Client: The target is a bacterial single-stranded DNA-binding protein: MNNITNDCRFLGRLVSDPNLIKTKNDVDLVTFTLAIPEYRKERTGEKKRNVSYFDFEAWDTGATTIAKYSRKGDEIFVHASARPNNWTDKAGRKNYQVKFRVKEFKLFNYHSDDKETGDTQEEEVTQEEFNTV

The starting antibody Fv is: VH: QVQLQQSGAELMKPGASVKISCKSTGYNFATYNMEWIKQRPGHGLEWIGEILPLFDRTNYNEKFKGKATFTADTSSNTAYMQLSSLTFEDSAVYYCARNLLPPPGSGGPYWGQGTSVTVSS VL: DIVMTQSPSSLSASLGGRVTITCKASQDIIPFLGWYQHRPGKGPRLLIHYANMLRPGIPSRFSGGGSGRDYSFNISNLEPEDIATYYCLQGDRRNTFGGGTKLEIK

Computed backbone of the complex, before any changes:
Amino acid sequence: MNNITNDCRFLGRLVSDPNLIKTKNDVDLVTFTLAIPEYRKERTGEKKRNVSYFDFEAWDTGATTIAKYSRKGDEIFVHASARPNNWTDKAGRKNYQVKFRVKEFKLFNYHSDDKETGDTQEEEVTQEEFNTV
Amino acid sequence: QVQLQQSGAELMKPGASVKISCKSTGYNFATYNMEWIKQRPGHGLEWIGEILPLFDRTNYNEKFKGKATFTADTSSNTAYMQLSSLTFEDSAVYYCARNLLPPPGSGGPYWGQGTSVTVSS
Amino acid sequence: DIVMTQSPSSLSASLGGRVTITCKASQDIIPFLGWYQHRPGKGPRLLIHYANMLRPGIPSRFSGGGSGRDYSFNISNLEPEDIATYYCLQGDRRNTFGGGTKLEIK
């Protein structure tokens, strides 16, 4: 469990609602993309903001938790492993990509309680224990 | 093909309630939010809120809390919006929609055809 | 909720001309900003998403830009089909339309 050689951390915002799927073996899988801001200094000395997009997957109870309590725009902190996502396309060209498998996560946004109370939607941080998936 | 089919026009009296349906085909109804939008002439488009059918999770625009109520029936792939205590200000065209602001490479947005609600004495 | 202030509320321009519409958000919403076209008798149509990305099949005479709280939308080489009301939409966790801009061709 102590894998320091493949340990990635991201703080980003969901670009869309998470995509929850059940596999053939009745296992929950969620996929989602995070918008991750980067700041870099232009040659003029000005600070510029760029947004990178990375893809993530989470499994089992982590999948259902993310799907239930997250929506587009929500912030999430993720510990992940980088995984190869390689294939050969129809033209025979080899494609080398990376996908991130969630090991642990923390949700910062209010969870789903609108239906039962009619209370206000607040931007409060939802505290979750880190879950290994 | 993703398709959203809404119920027909409604003529209502003040103080009544109305329920608008939105039947979905072409995608997994339970796992995507259904959005509801109001278009009143002269007032533009307003987001009313959304429901995620799988978890019965609702998210309302504060302006419409107490006015609009969302439900979903996964056995018929149909979302519903009920408007209560109707007033003349509720006269509008109401849309259901999916994926209002899609990410790059994603399909949509998908809009229903609209349901006209007219409130008059 | 995030407030979207869209201006102008209406404008009139000549065929072949150029117009600019702006939206200001009450807080930073990057990248969750899109631009919708609503023509009479038609359903709403998304032209631009994520501030500056043109949706497939949308002519390049439409463009968008901005970041943070300040966003702009441009139509160049105006055509008669561009007569519509245009809306910005922020999608940061919740959704908010701007007040709209009615475009007429004189």

Where do they meet?

Consultant: Mainly at the target's strand and loop from Arg13 to Asp17, its stretch from Ala67 to Asp74, and nearby Arg49 and Tyr53. HC and LC mark the antibody's heavy and light chains, each numbered sequentially. Every structure and outcome here is a computational prediction of the interface, not a measurement.

Client: What happens with lysine in place of HC Arg57, plus asparagine in place of both LC Asp28 and LC Arg94?

Consultant: A predicted loss, with no reliable pose to show new contacts. In the parent sequence, our best so far, Arg57 hydrogen-bonds to the backbone of target Lys68 and Ser70, Asp28 forms a salt bridge with target Arg49, and Arg94 has no steady partner. Losing either interaction could matter.

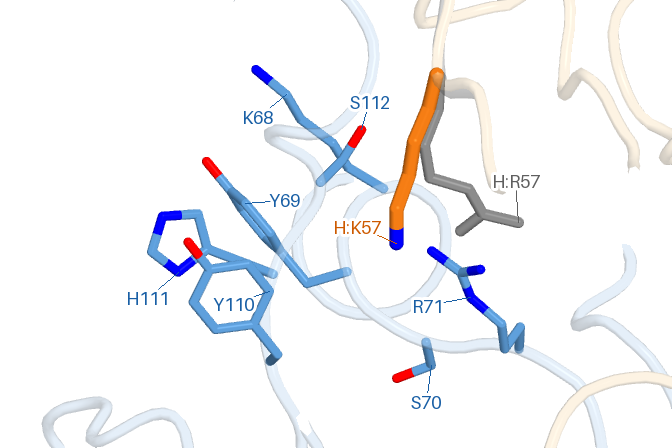
Lysine (orange) in place of HC Arg57 (gray), overlaid on the parent pose near target Lys68, Ser70 and Arg71 (blue). These views use one predicted model apiece and draw its polar contacts as dashes; only those that persist from model to model count as bonds in the text.

Client: And aspartate in place of LC Arg93?

Consultant: The predicted loss is large, and the pose uncertain. An acid might seem better beside target Arg13, but Arg93 hydrogen-bonds to the backbone of target Lys72 and Gly73 and lies against Gly73 and Asp74. Aspartate probably lacks the reach and may repel Asp74.

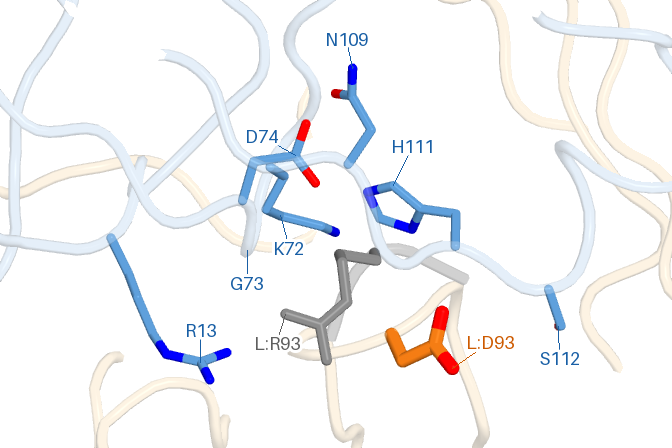
Aspartate in place of LC Arg93, with target Arg13, Gly73 and Asp74.

Client: What about lysine in place of HC Asn33, tyrosine in place of HC Asn59 and leucine in place of HC Pro103?

Consultant: A large predicted loss, without a dependable pose. Asn33 and Asn59 hydrogen-bond to target Asp17 and Arg71 respectively, while Pro103 rests on target Val15 and Ser16. Bulkier replacements may crowd these spots.

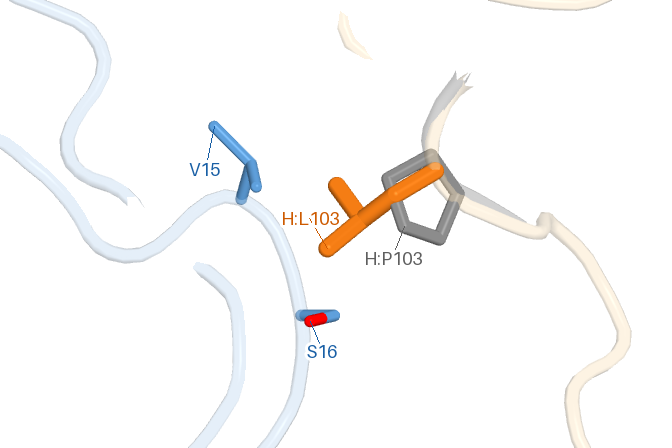
Leucine in place of HC Pro103, overlaid on the parent pose by target Val15 and Ser16.

Client: Serine in place of HC Thr31, methionine in place of HC Phe55 and arginine in place of LC Tyr50?

Consultant: This trial gives a predicted loss and no settled pose. Thr31 only grazes target Leu20, but Phe55 covers target Ala67 and Lys68, and Tyr50 contacts target Tyr53 and hydrogen-bonds to the target's Val15 backbone. Removing both rings may cost packing.

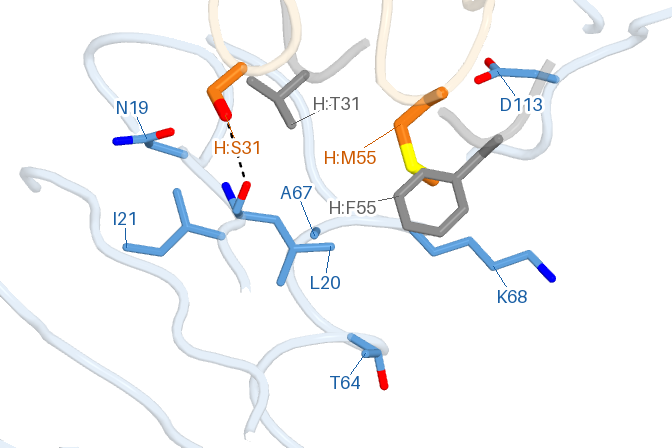
Methionine in place of HC Phe55 and serine in place of HC Thr31, with target Leu20, Ala67 and Lys68.

Client: How about glutamine in place of HC Asp56, tryptophan in place of LC Pro31 and valine in place of LC Tyr50?

Consultant: They bring a large predicted loss and an unresolved pose. Asp56 has no steady contact, while Pro31 brushes target Tyr53, which Tyr50 also touches. Tryptophan may be too bulky there, though no change is isolated.

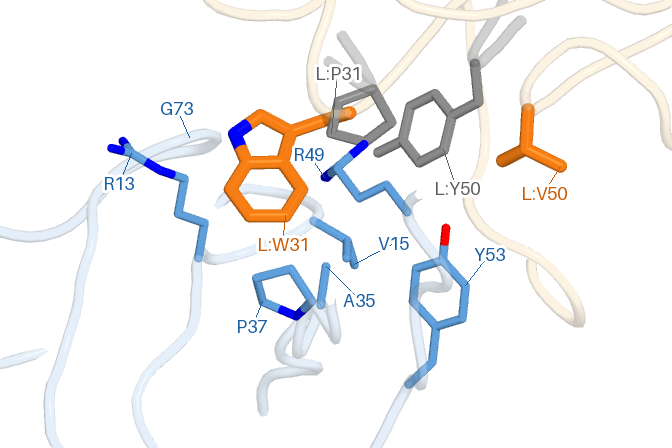
Tryptophan in place of LC Pro31 and valine in place of LC Tyr50, with target Val15 and Tyr53.

Client: Glutamine in place of LC Asp28, alone?

Consultant: A predicted loss, with the pose in doubt. A neutral amide cannot keep the salt bridge to target Arg49. The earlier asparagine is neutral too, suggesting that the charge matters.

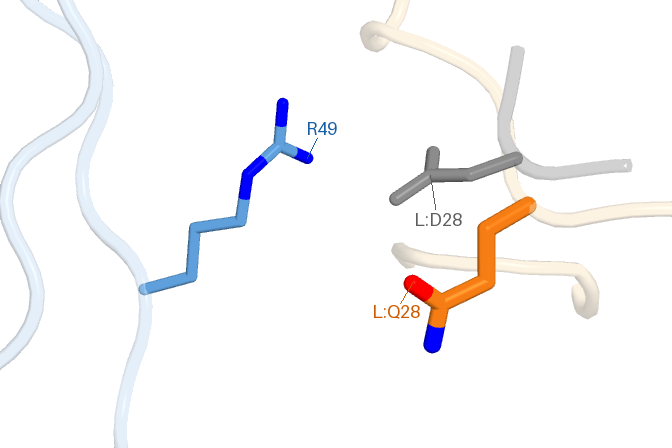
Glutamine in place of LC Asp28, with target Arg49.

Client: Lysine in place of HC Leu101, tryptophan in place of LC Tyr50 and histidine in place of LC Arg93?

Consultant: The result is a large predicted loss, with no trustworthy pose. Leu101 skims target Lys72, so lysine could introduce repulsion. Tryptophan lacks Tyr50's hydroxyl, and histidine may fall short of Arg93's contacts around target Gly73.

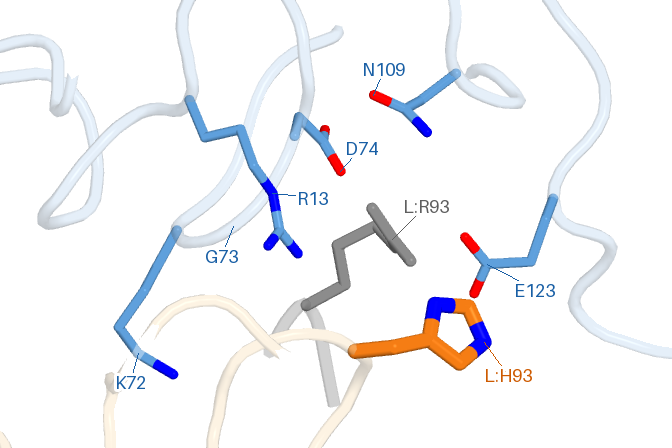
Histidine in place of LC Arg93, overlaid on the parent pose near target Lys72, Gly73 and Asp74.

Client: Arginine in place of HC Tyr32, lysine in place of HC Phe55 and phenylalanine in place of LC Tyr50?

Consultant: A large predicted loss, and the placement is unclear. Tyr32 hardly reaches target Asn19, and phenylalanine cannot make Tyr50's side-chain hydrogen bond. Lysine puts positive charge where Phe55 meets target Lys68, a plausible but unconfirmed cause.

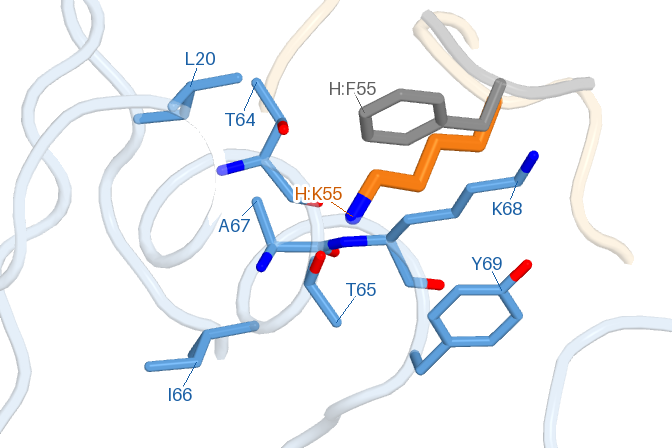
Lysine in place of HC Phe55, overlaid on the parent pose near target Ala67 and Lys68.

Client: Serine in place of HC Thr31, leucine in place of LC Ile30 and tyrosine in place of LC Asn95?

Consultant: A large predicted gain, making this the parent sequence. Ser31 hydrogen-bonds to the backbone of target Leu20, which threonine only grazes. Leu30 gives up a backbone hydrogen bond to target Arg13 but extends its packing from target Arg49 to Val51. Tyr95 lies against target Lys72 instead of hydrogen-bonding to it. Closer packing may help, but the credit cannot be divided.

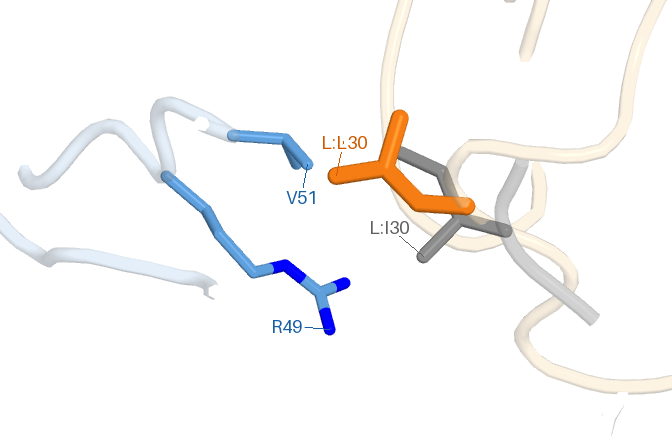
Leucine in place of LC Ile30, with target Arg49 and Val51.

Client: What does arginine in place of LC Tyr95 do?

Consultant: It yields a predicted gain and carries forward. The local contact doesn't explain this, since packing on target Lys72 gives way to like charges close together. However, HC Glu50 gains a salt bridge with Lys72, and HC Ser31 a backbone hydrogen bond to target Asn19, which may compensate.

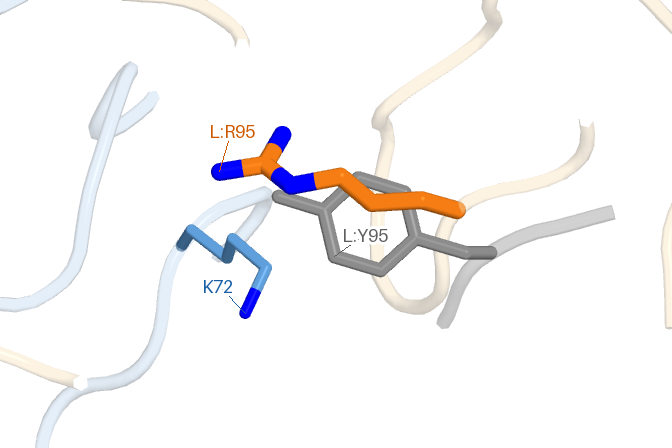
Arginine in place of LC Tyr95, with target Lys72.

Client: Methionine in place of LC Pro31?

Consultant: A large predicted loss. Pro31 now nestles against target Ala35, Val51 and Tyr53, whereas methionine keeps only Val51. The pose shifts, and HC Ser31 loses its bond to target Asn19. A compact ring seems to fit better.

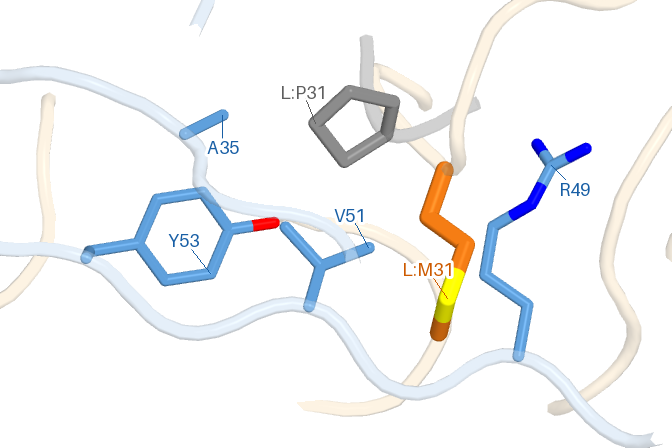
Methionine in place of LC Pro31, with target Ala35, Val51 and Tyr53.

Client: Leucine in place of HC Asp56, serine in place of HC Pro104 and proline in place of LC Leu30?

Consultant: Together they cause a large predicted loss and leave the pose uncertain. Asp56 has no steady partner, but Pro104 rests on target Tyr53, and Leu30 on target Arg49 and Val51. Smaller side chains may weaken that packing.

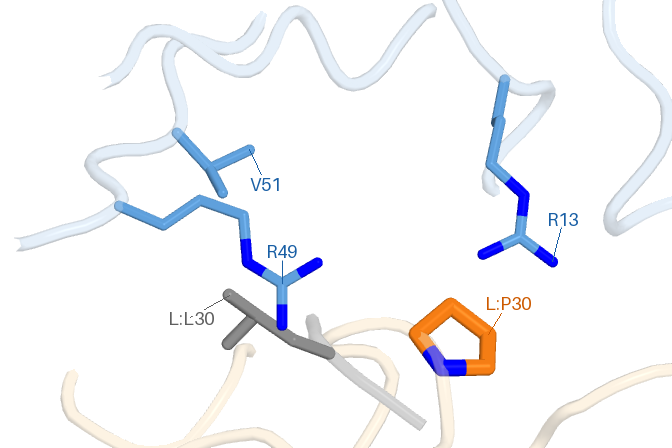
Proline in place of LC Leu30, overlaid on the parent pose near target Arg49 and Val51.

Client: Glutamine in place of HC Tyr32, glutamate in place of LC Leu30 and tryptophan in place of LC Phe32?

Consultant: A large predicted loss, with no reliable pose. Tyr32 lies against target Asn19, and Phe32 against target Arg13, Leu14 and Val15. Tryptophan may overfill that space, while glutamate may suit target Val51 less than leucine does.

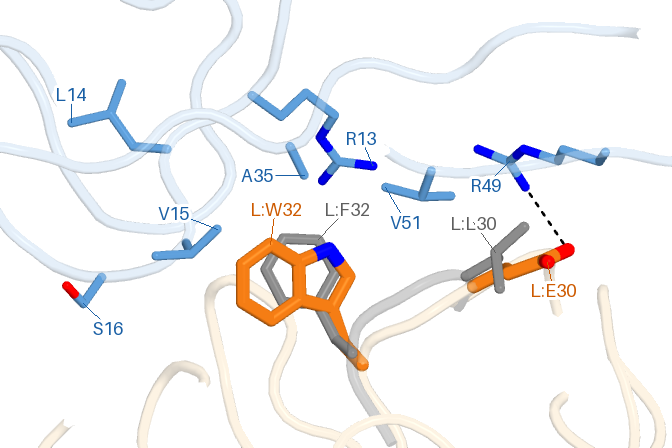
Tryptophan in place of LC Phe32 and glutamate in place of LC Leu30, with target Arg13, Val15 and Val51.

Client: Leucine in place of HC Pro103, with aspartate in place of both LC Tyr50 and LC Gly91?

Consultant: This is a large predicted loss, lacking a dependable pose. Pro103 touches target Val15 and Thr33, Tyr50 covers target Val15 and Tyr53, and Gly91 skims target Lys72. Burying an acid against a nonpolar patch could be costly.

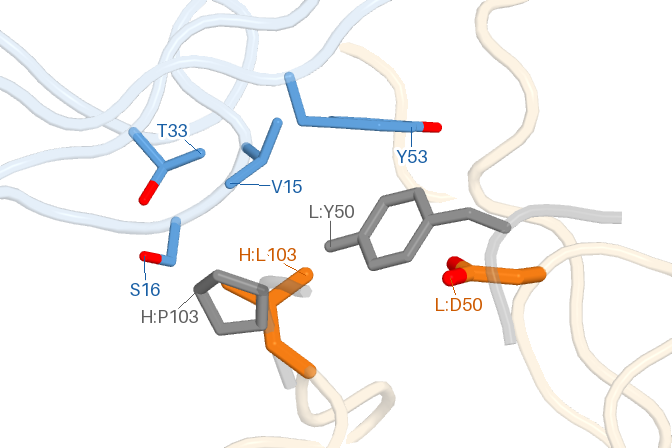
Leucine in place of HC Pro103 and aspartate in place of LC Tyr50, with target Val15, Thr33 and Tyr53.

Client: Aspartate in place of HC Gly108, valine in place of LC Tyr50 and tyrosine in place of LC Arg95?

Consultant: A predicted gain, giving a new parent sequence. Position 108 has no steady contact either way. Val50 keeps target Tyr53 but loses target Val15, so Tyr50's hydrogen bond appears dispensable. Tyr95 packs on target Lys72 again, and HC Tyr32 regains a hydrogen bond to target Asn19. Since arginine beats tyrosine at 95 in the isolated trial, the other changes may contribute, but the contacts don't show how.

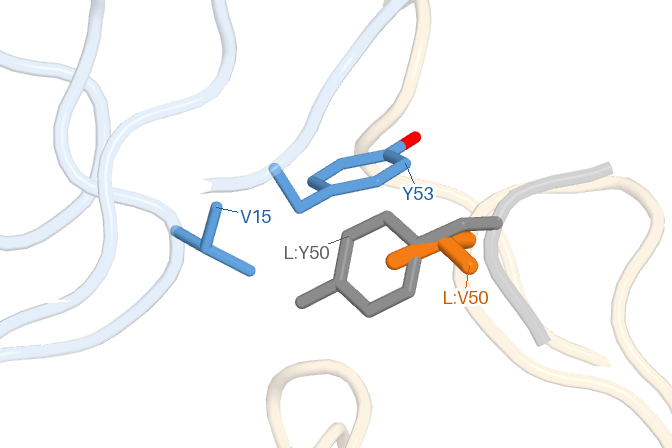
Valine in place of LC Tyr50, with target Val15 and Tyr53.

Client: Lysine in place of HC Tyr32?

Consultant: No appreciable predicted change, so the parent sequence stays. Tyrosine packs against and hydrogen-bonds to target Asn19, which lysine scarcely reaches. HC Ser31 gains packing on target Leu20, and LC Phe32 on target Lys72, perhaps offsetting this and the salt bridges lost by HC Glu50 and Arg57.

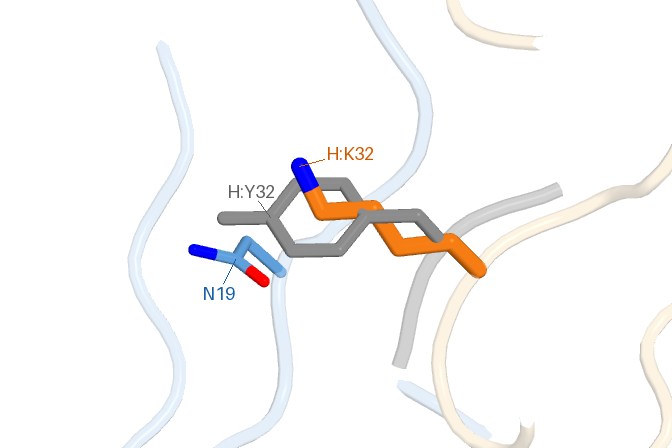
Lysine in place of HC Tyr32, with target Asn19.

Client: Which design comes out best?

Consultant: The one carrying HC Ser31 and Asp108 with LC Leu30, Val50 and Tyr95, a large predicted gain over the start, with a confidently modelled interface: VH: QVQLQQSGAELMKPGASVKISCKSTGYNFASYNMEWIKQRPGHGLEWIGEILPLFDRTNYNEKFKGKATFTADTSSNTAYMQLSSLTFEDSAVYYCARNLLPPPGSGDPYWGQGTSVTVSS VL: DIVMTQSPSSLSASLGGRVTITCKASQDILPFLGWYQHRPGKGPRLLIHVANMLRPGIPSRFSGGGSGRDYSFNISNLEPEDIATYYCLQGDRRYTFGGGTKLEIK

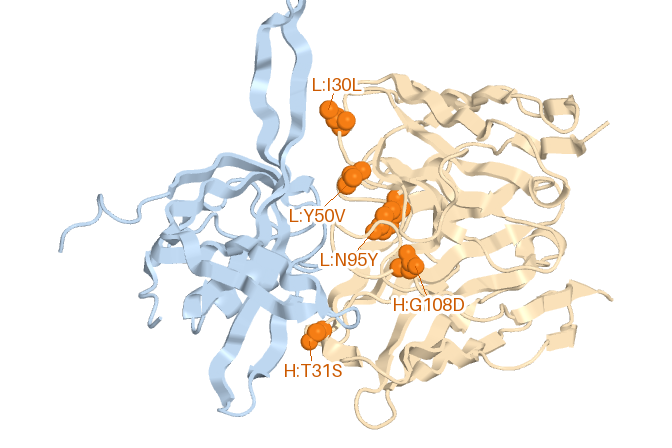
The final complex, target pale blue and binder pale orange, with side chains that differ from the start as orange spheres.

Client: What does this target want from a binder?

Consultant: The predictions most directly favor an acid at LC 28 for target Arg49, a long arginine at LC 93 near target Asp74, and a compact proline at LC 31 against target Ala35 and Tyr53.

With less isolated evidence, they favor nonpolar packing: LC Leu30 on target Val51, LC Phe32 and HC Pro103 on target Val15, LC Val50 and HC Pro104 on target Tyr53, and HC Phe55 on target Ala67 and Lys68. Polar support comes from HC Asn33 and Arg57 at target Asp17, HC Glu50 at target Lys72, and LC Asp92 at target Arg13. HC 32 tolerates lysine, and LC 95 takes tyrosine or arginine.

They argue against neutralizing LC 28, shortening LC 93 or enlarging LC 31, and more tentatively against adding charge to the nonpolar contacts.